The nanobody covers the extended N-terminal segment of an HPr family phosphocarrier protein from Alphaproteobacteria, along with the strand that follows it and the edge of a neighbouring strand. This surface offers exposed backbone, several aliphatic side chains and a run of lysines.

Target sequence: MAAVTIQTGALGIKKKVLVTNARGLHARAAAKVVKLSEQFQCDITVRHGDQSASGKSMLDLLMLAATPGSEIEIEAHGADAVNAVDALAALVTRKFDEE

Starting nanobody: EVQLQASGGGFVQPGGSLRLSCAASGAISSNSVMGWFRQAPGKEREFVSAILRSDPTTHYYADSVKGRFTISRDNSKNTVYLQMNSLRAEDTATYYCAWGDPGPGSLTFDYWGQGTQVTVSS

Computed backbone of the complex, before any changes:
Amino acid sequence: MAAVTIQTGALGIKKKVLVTNARGLHARAAAKVVKLSEQFQCDITVRHGDQSASGKSMLDLLMLAATPGSEIEIEAHGADAVNAVDALAALVTRKFDEE
Amino acid sequence: EVQLQASGGGFVQPGGSLRLSCAASGAISSNSVMGWFRQAPGKEREFVSAILRSDPTTHYYADSVKGRFTISRDNSKNTVYLQMNSLRAEDTATYYCAWGDPGPGSLTFDYWGQGTQVTVSS
Repeated sequence: MAAVTIQTGALGIKKKVLVTNARGLHARAAAKVVKLSEQFQCDITVRHGDQSASGKSMLDLLMLAATPGSEIEIEAHGADAVNAVDALAALVTRKFDEE
Repeated sequence: EVQLQASGGGFVQPGGSLRLSCAASGAISSNSVMGWFRQAPGKEREFVSAILRSDPTTHYYADSVKGRFTISRDNSKNTVYLQMNSLRAEDTATYYCAWGDPGPGSLTFDYWGQGTQVTVSS
């Protein structure tokens, strides 16, 4: 079979990350997620269990109830989706810059 | 020098589920990607999903399988899996496992397994 090359900008991407800050995905943390998500020109979805939220909606993010120890999934689709997922996962990993 | 063996195909009704497996052996690079393509008769082979070896928390998928297919891996078995849920007639195809290298903004697949048939029909 010949080699096949696929451009990642045409693909959806998912990344799982653990919420480890003391207060979880609370109002201030959710606001930081929204602010960061708005820098990207792609569809961003955050999932916790069976619940999903737009990464650009403060209310949706709060409804996820992602407490400390929760595993969330960041999904993006669009031209800058890889950058968006990487940036958002890093924000979660550094505990939303709290502490 | 990578060898791939795909399995798990079958016949299923619309709305059903199947899980494909792909075991890899041979010269395995630490910075590589495994994925799935599919090909229906008379159509071009199309990308389905991929997962990085260096960062297994990162997955790629085609828009056509968004929300229905999940790729995962078992490092202890050098095996990747494609969980296919909510299957539709248009998912009917031969599914091929592939191995390759990630690059800037791209994935390049050089090694291919034998296909496994997935048939979704009412």

Numbering is sequential along each chain, with no antibody scheme applied. The structures are computed, and every change in binding is a prediction with no experiment behind it.

At the outset, the binder's CDR3 pairs its backbone with target V4, I6 and T8, while CDR2 and the adjoining framework pair with target G12, K14 and K16. Framework residues F37, R45, F47, Y60 and W112 between them cover target M1, V4, I6, T8, L11 and I13. Each variant is compared with the reference, the best design up to that point.

## Glutamate at 109

F109E, in the binder's CDR3, is predicted to be deleterious. The phenylalanine makes a backbone hydrogen bond with target V4, and with glutamate the complex cannot be placed reliably. Glutamate has the same backbone groups, so the likely trouble is the exchange of a ring for a charge in greasy surroundings.

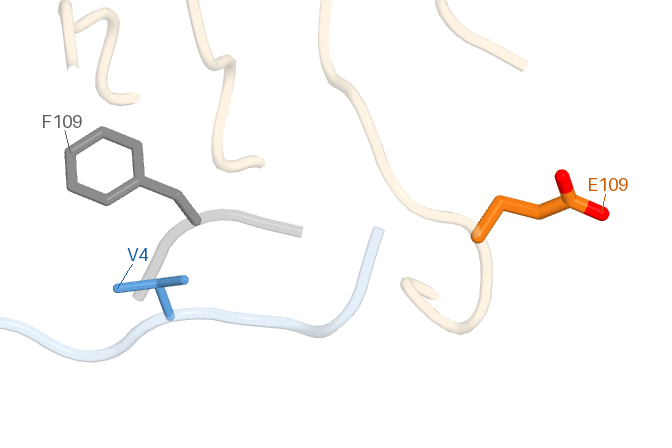
F109E beside target V4, with the variant laid onto the earlier pose; the old side chain is gray, the new one orange and target residues blue. Each close-up shows one of several predicted models, with close polar atoms joined by dashes; the discussion ignores those that don't recur across predictions.

## Lysine at 105

G105K is predicted to be beneficial. This CDR3 position hydrogen-bonds to target T8 through its backbone both before and after, so the contacts do not explain the gain. Replacing glycine may restrict the loop to a suitable shape. The variant becomes the reference.

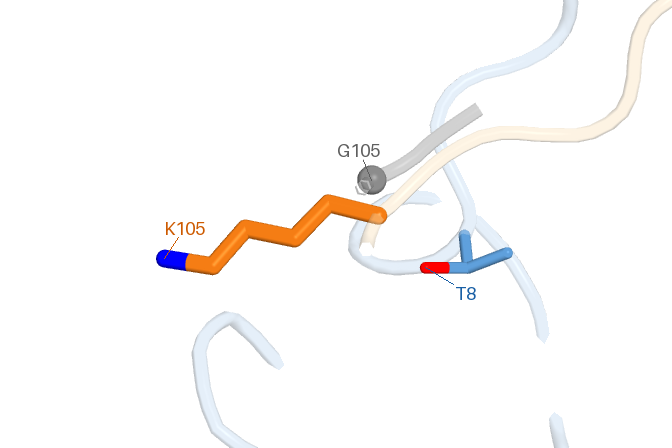
G105K next to target T8.

## Threonine at 55, aspartate at 109

Together, D55T and F109D are predicted to be strongly deleterious. In the reference, CDR2 residue D55 forms a salt bridge with target K15 and F109 pairs with target V4; the variant has no dependable binding mode. The effects cannot be separated, although an acid at 109 recalls F109E.

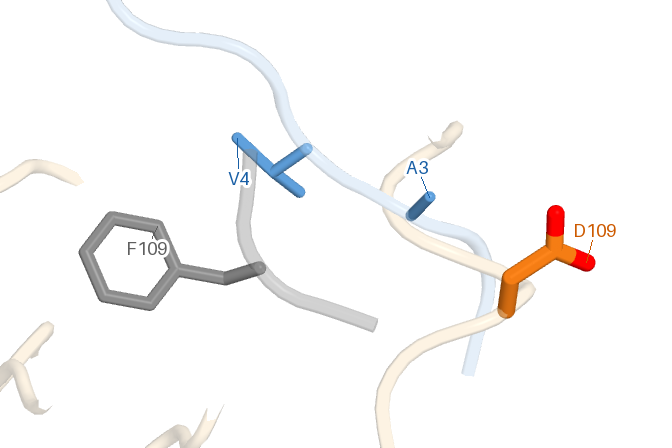
F109D near target A3 and V4, with the variant superposed on the earlier pose.

## Glutamine at 107

The prediction for L107Q is strongly deleterious. This CDR3 leucine bonds to the backbone of target I6 and rests against T8, whereas the glutamine variant finds no convincing placement. The two side chains are similar in size, which suggests that a polar amide is unwelcome here.

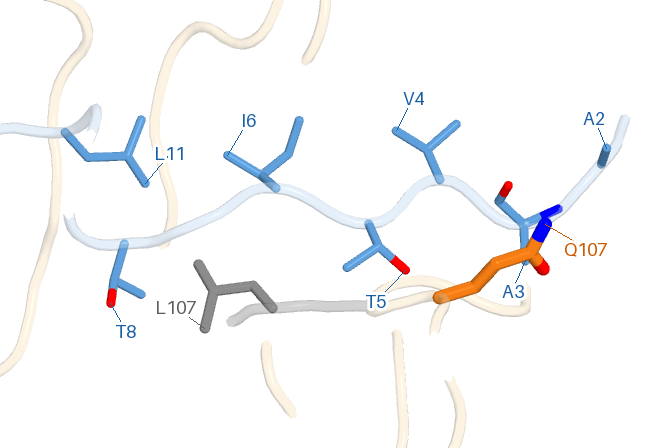
L107Q laid onto the earlier pose, among target residues including I6, T8 and L11.

## Alanine at 109

F109A is also predicted to be strongly deleterious. The arrangement in which 109 pairs with target V4 becomes uncertain, even though no charge is introduced. Loss of the ring appears to be enough, perhaps because it supports CDR3 against the framework.

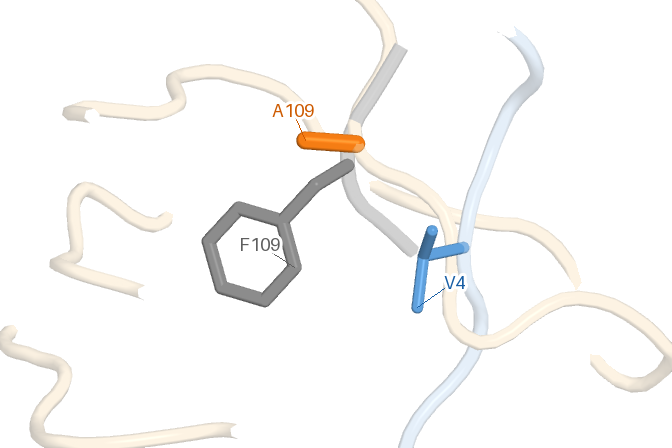
F109A and target V4, with the variant overlaid on the earlier pose.

## Alanine at 107

Shortening the leucine with L107A is predicted to be strongly deleterious. The contacts with target I6 and T8 give way to a poorly defined complex. Alanine is nonpolar but small, so the position probably needs hydrophobic bulk as well.

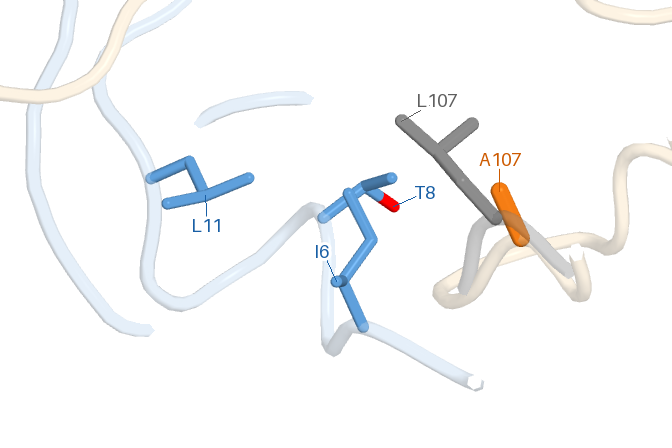
L107A with target I6, T8 and L11.

## Lysine at 108

T108K is predicted to be neutral. The CDR3 threonine hydrogen-bonds to target T5, while lysine only brushes A3, V4 and T5. Side chains alternate direction along a strand, so 108 plausibly faces solvent between its two more sensitive neighbours. The reference keeps threonine.

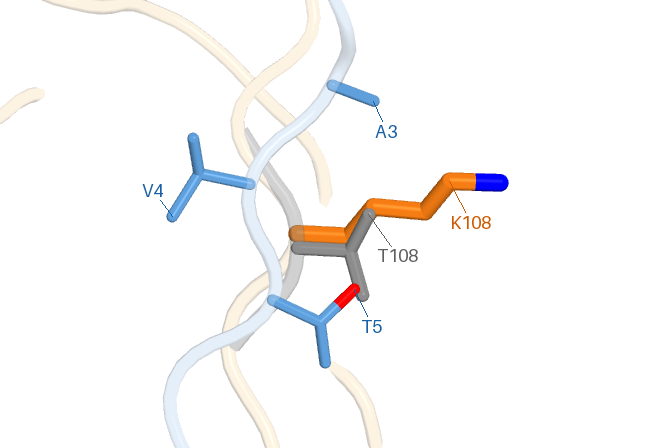
T108K alongside target A3, V4 and T5.

## Isoleucine at 59

In CDR2, H59I is predicted to be beneficial. Histidine both lies against target K14 and bonds to its backbone, and isoleucine retains only the backbone bond. With no added contact to credit, one possibility is that a β-branched residue favors the strand conformation this pairing needs. I59 joins K105 in the reference.

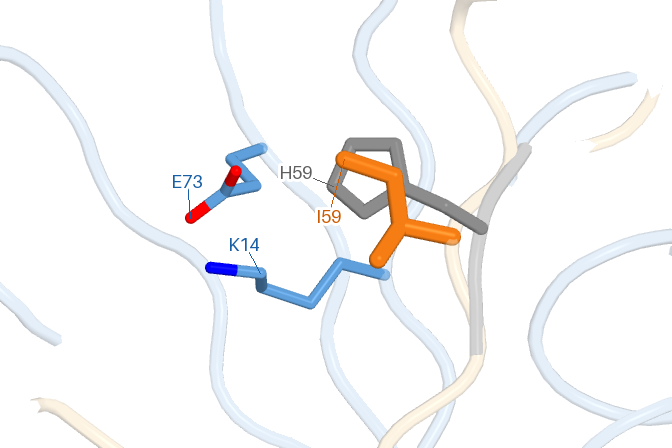
H59I near target K14 and E73.

## Isoleucine at 108

A similar substitution in CDR3, T108I, is predicted to be deleterious. The hydrogen bond to target T5 is replaced by glancing contact with A3, V4 and T5, and a salt bridge between binder K66 and target E75 disappears. Lysine gives up the same hydrogen bond without penalty, so that loss alone is an unlikely cause. An exposed hydrophobe may suit the site poorly.

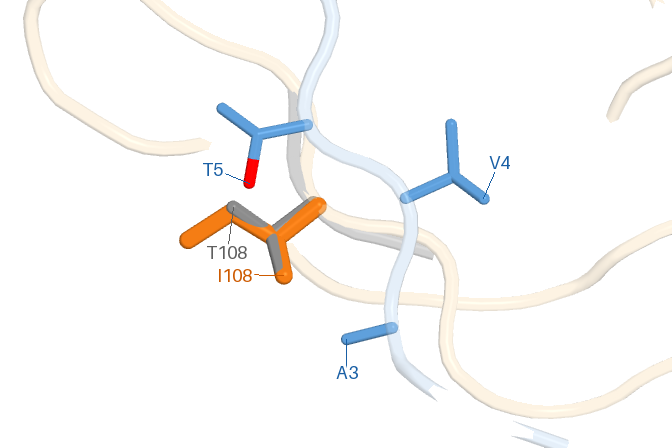
T108I beside target A3, V4 and T5.

## Serine at 56, alanine at 104

Combining P56S in CDR2 with P104A in CDR3 is predicted to be beneficial. Neither residue at 56 touches the target consistently, and 104 goes from grazing target T8 and V82 to grazing T8 alone. Elsewhere, binder L107 and F109 both settle against target I6, while the salt bridges from binder D55 to target K15 and from binder K66 to target E75 are lost. Removing the prolines may let the loops seat better, but neither substitution can be credited alone. Both are carried forward.

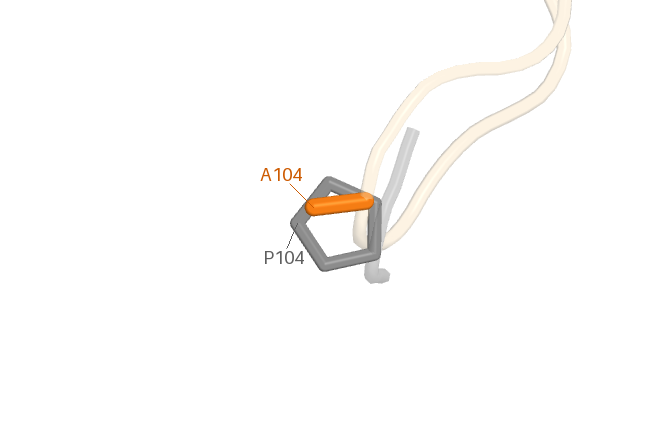
P104A, with no target residue close enough to be drawn.

## Glutamate at 108

For T108E the prediction is neutral. Glutamate trades the hydrogen bond to target T5 for slight contact with A3, V4 and T5, and binder L107 eases off target I6. The position thus tolerates either charge, as expected of an exposed side chain. The reference is unchanged.

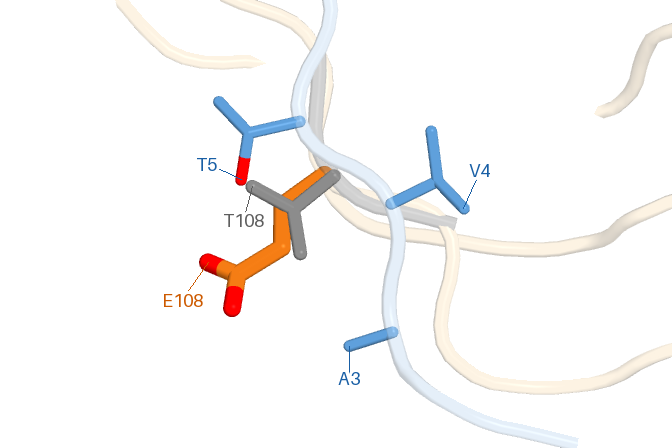
T108E with target A3, V4 and T5.

## Asparagine at 103, glutamate at 108

G103N paired with T108E is predicted to be deleterious. CDR3 position 103 has no persistent target contact with either residue. E108 leans on target T5 in place of the threonine's hydrogen bond, and binder L107 again loses its side-chain contact with target I6. Since T108E alone is neutral, suspicion falls on G103N or the combination; the loop may need a backbone turn that comes easily to glycine.

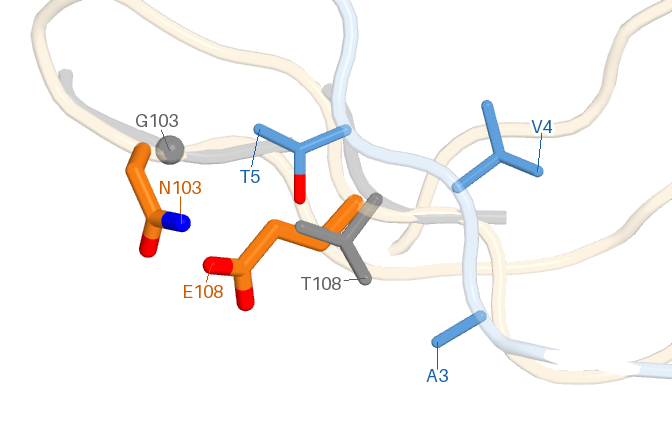
T108E and G103N, with target A3, V4 and T5.

## Methionine at 106

S106M is predicted to be neutral. The CDR3 serine skims target T5 through T8, whereas methionine lies against T5, and binder A104 gains a backbone hydrogen bond to T8. In exchange, binder T58, Y61 and L107 lose packing with target I13, E75 and I6, respectively. These changes may cancel, and serine stays.

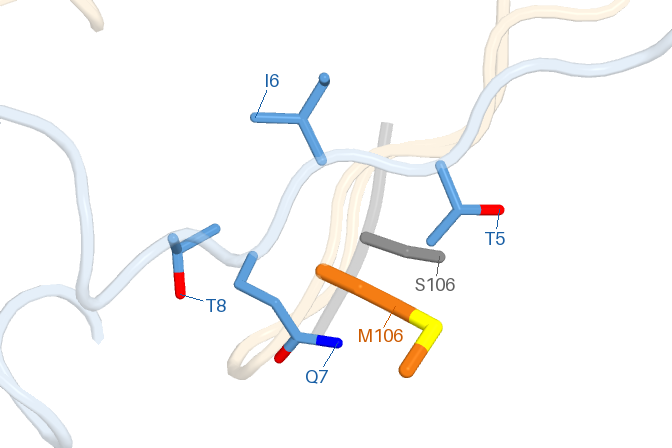
S106M beside target T5, I6, Q7 and T8.

## Tyrosine at 107

L107Y is predicted to be strongly deleterious. The reference leucine now nestles against both target I6 and T8 while pairing with the I6 backbone, and tyrosine leaves the complex without a trustworthy pose. Taken with glutamine and alanine, this suggests a snug nonpolar site that fits leucine's shape.

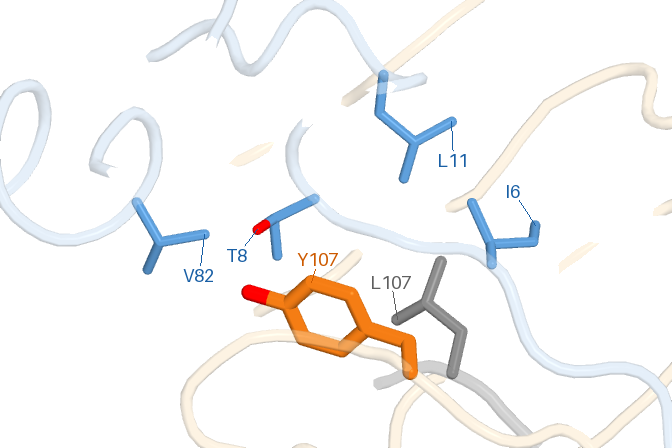
L107Y among target I6, T8, L11 and V82.

## Arginine at 106

S106R comes out as neutral in the prediction. Where serine makes only light contact, arginine stretches across target T5 and Q7, and binder A104 again bonds to T8. However, binder L107 and F109 loosen from target I6, and binder Y61 loses packing with target E75. As with methionine, a longer side chain seems merely to redistribute contacts, and it is not adopted.

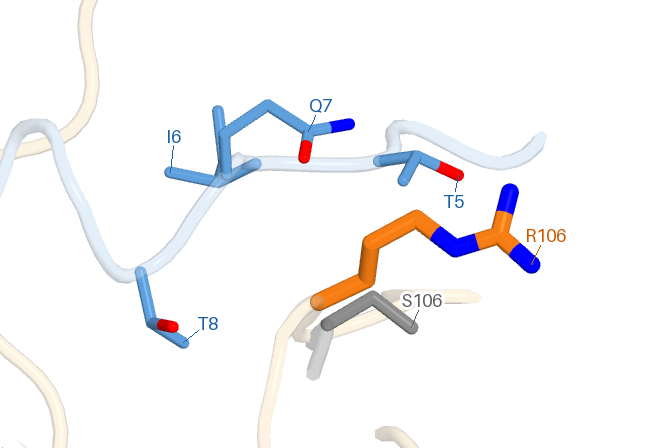
S106R beside target T5, I6, Q7 and T8.

## Tryptophan at 109

Enlarging the ring with F109W is predicted to be strongly deleterious. Phenylalanine pairs with target V4 and sits against I6, but tryptophan holds no lasting target contact and the binder shifts position. Binder T58, Y61 and L107 also lose packing with target I13, E75 and I6. The indole is probably too large, so aromatic character alone does not suffice.

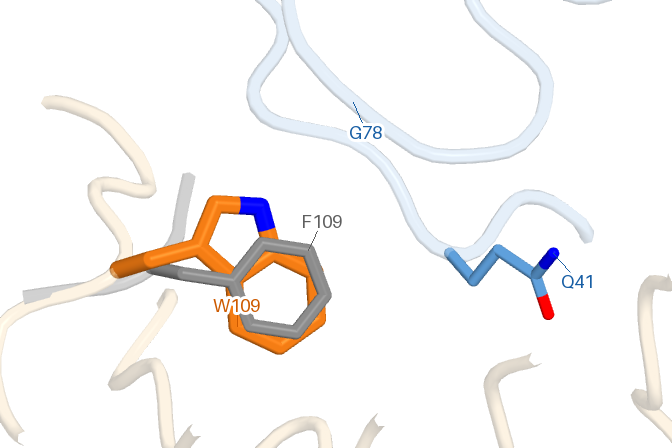
F109W with target Q41 and G78, the old binder laid onto the new pose.

## Aspartate at 54

S54D, in CDR2, is predicted to be strongly beneficial. Neither serine nor aspartate contacts the target steadily, but the neighbouring residues rearrange. Binder S56 takes over from T57 in pairing with the backbone of target K16, makes a further hydrogen bond to that backbone and comes to rest against K15. The aspartate may stabilize this loop shape, and its charge may complement the target's lysines at a distance. This variant becomes the reference.

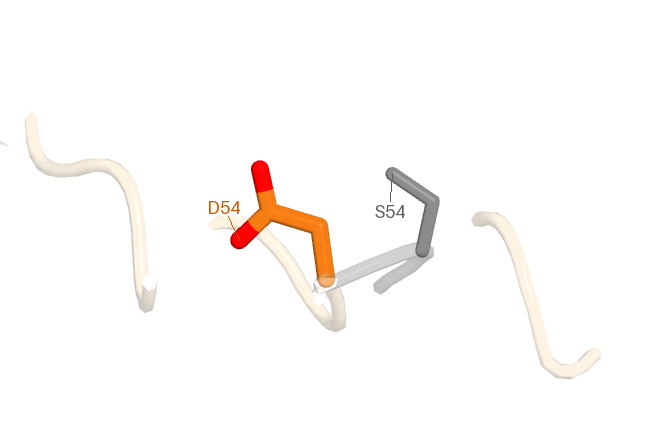
S54D, with no target residue near enough to be drawn.

## What the target wants

The best design overall carries S54D, P56S, H59I, P104A and G105K. Its modelled interface is confident, and it is predicted to bind far better than the starting nanobody.

Final nanobody: EVQLQASGGGFVQPGGSLRLSCAASGAISSNSVMGWFRQAPGKEREFVSAILRDDSTTIYYADSVKGRFTISRDNSKNTVYLQMNSLRAEDTATYYCAWGDPGAKSLTFDYWGQGTQVTVSS

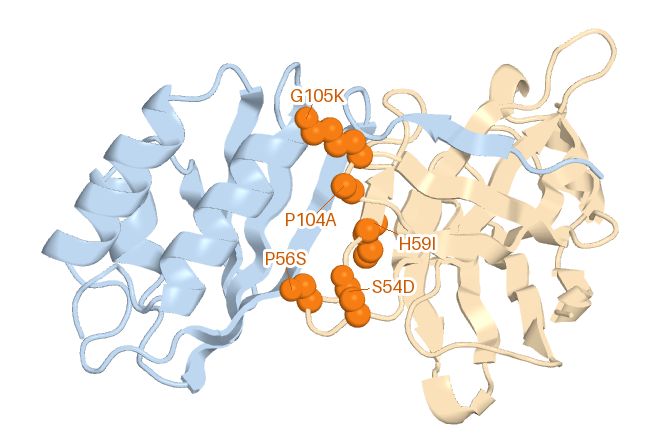
The whole final complex, with the target pale blue, the binder pale orange and side chains that differ from the start as orange spheres.

The predictions favor a binder that pairs with two stretches of target backbone. Binder K105, L107 and F109 match target T8, I6 and V4, while S56, I59 and Y61 match target K16, K14 and G12. Around these, binder F37, F47, Y60 and W112 cover the target's aliphatic residues, and Y61 and D63 hydrogen-bond to target E75 and H77, although none of these framework positions is varied here.

The clearest preferences are leucine at 107 and phenylalanine at 109, both against target I6; the smaller, larger and polar replacements tried are all disfavored. Position 108 accepts threonine or a charged residue but not isoleucine, longer side chains at 106 bring no net gain, and glycine is the safer choice at 103. The predictions also favor aspartate at 54, isoleucine at 59, lysine at 105, and serine at 56 together with alanine at 104. These probably act by shaping the loops, so the modelled gains seem to owe more to well-presented backbone than to direct salt bridges.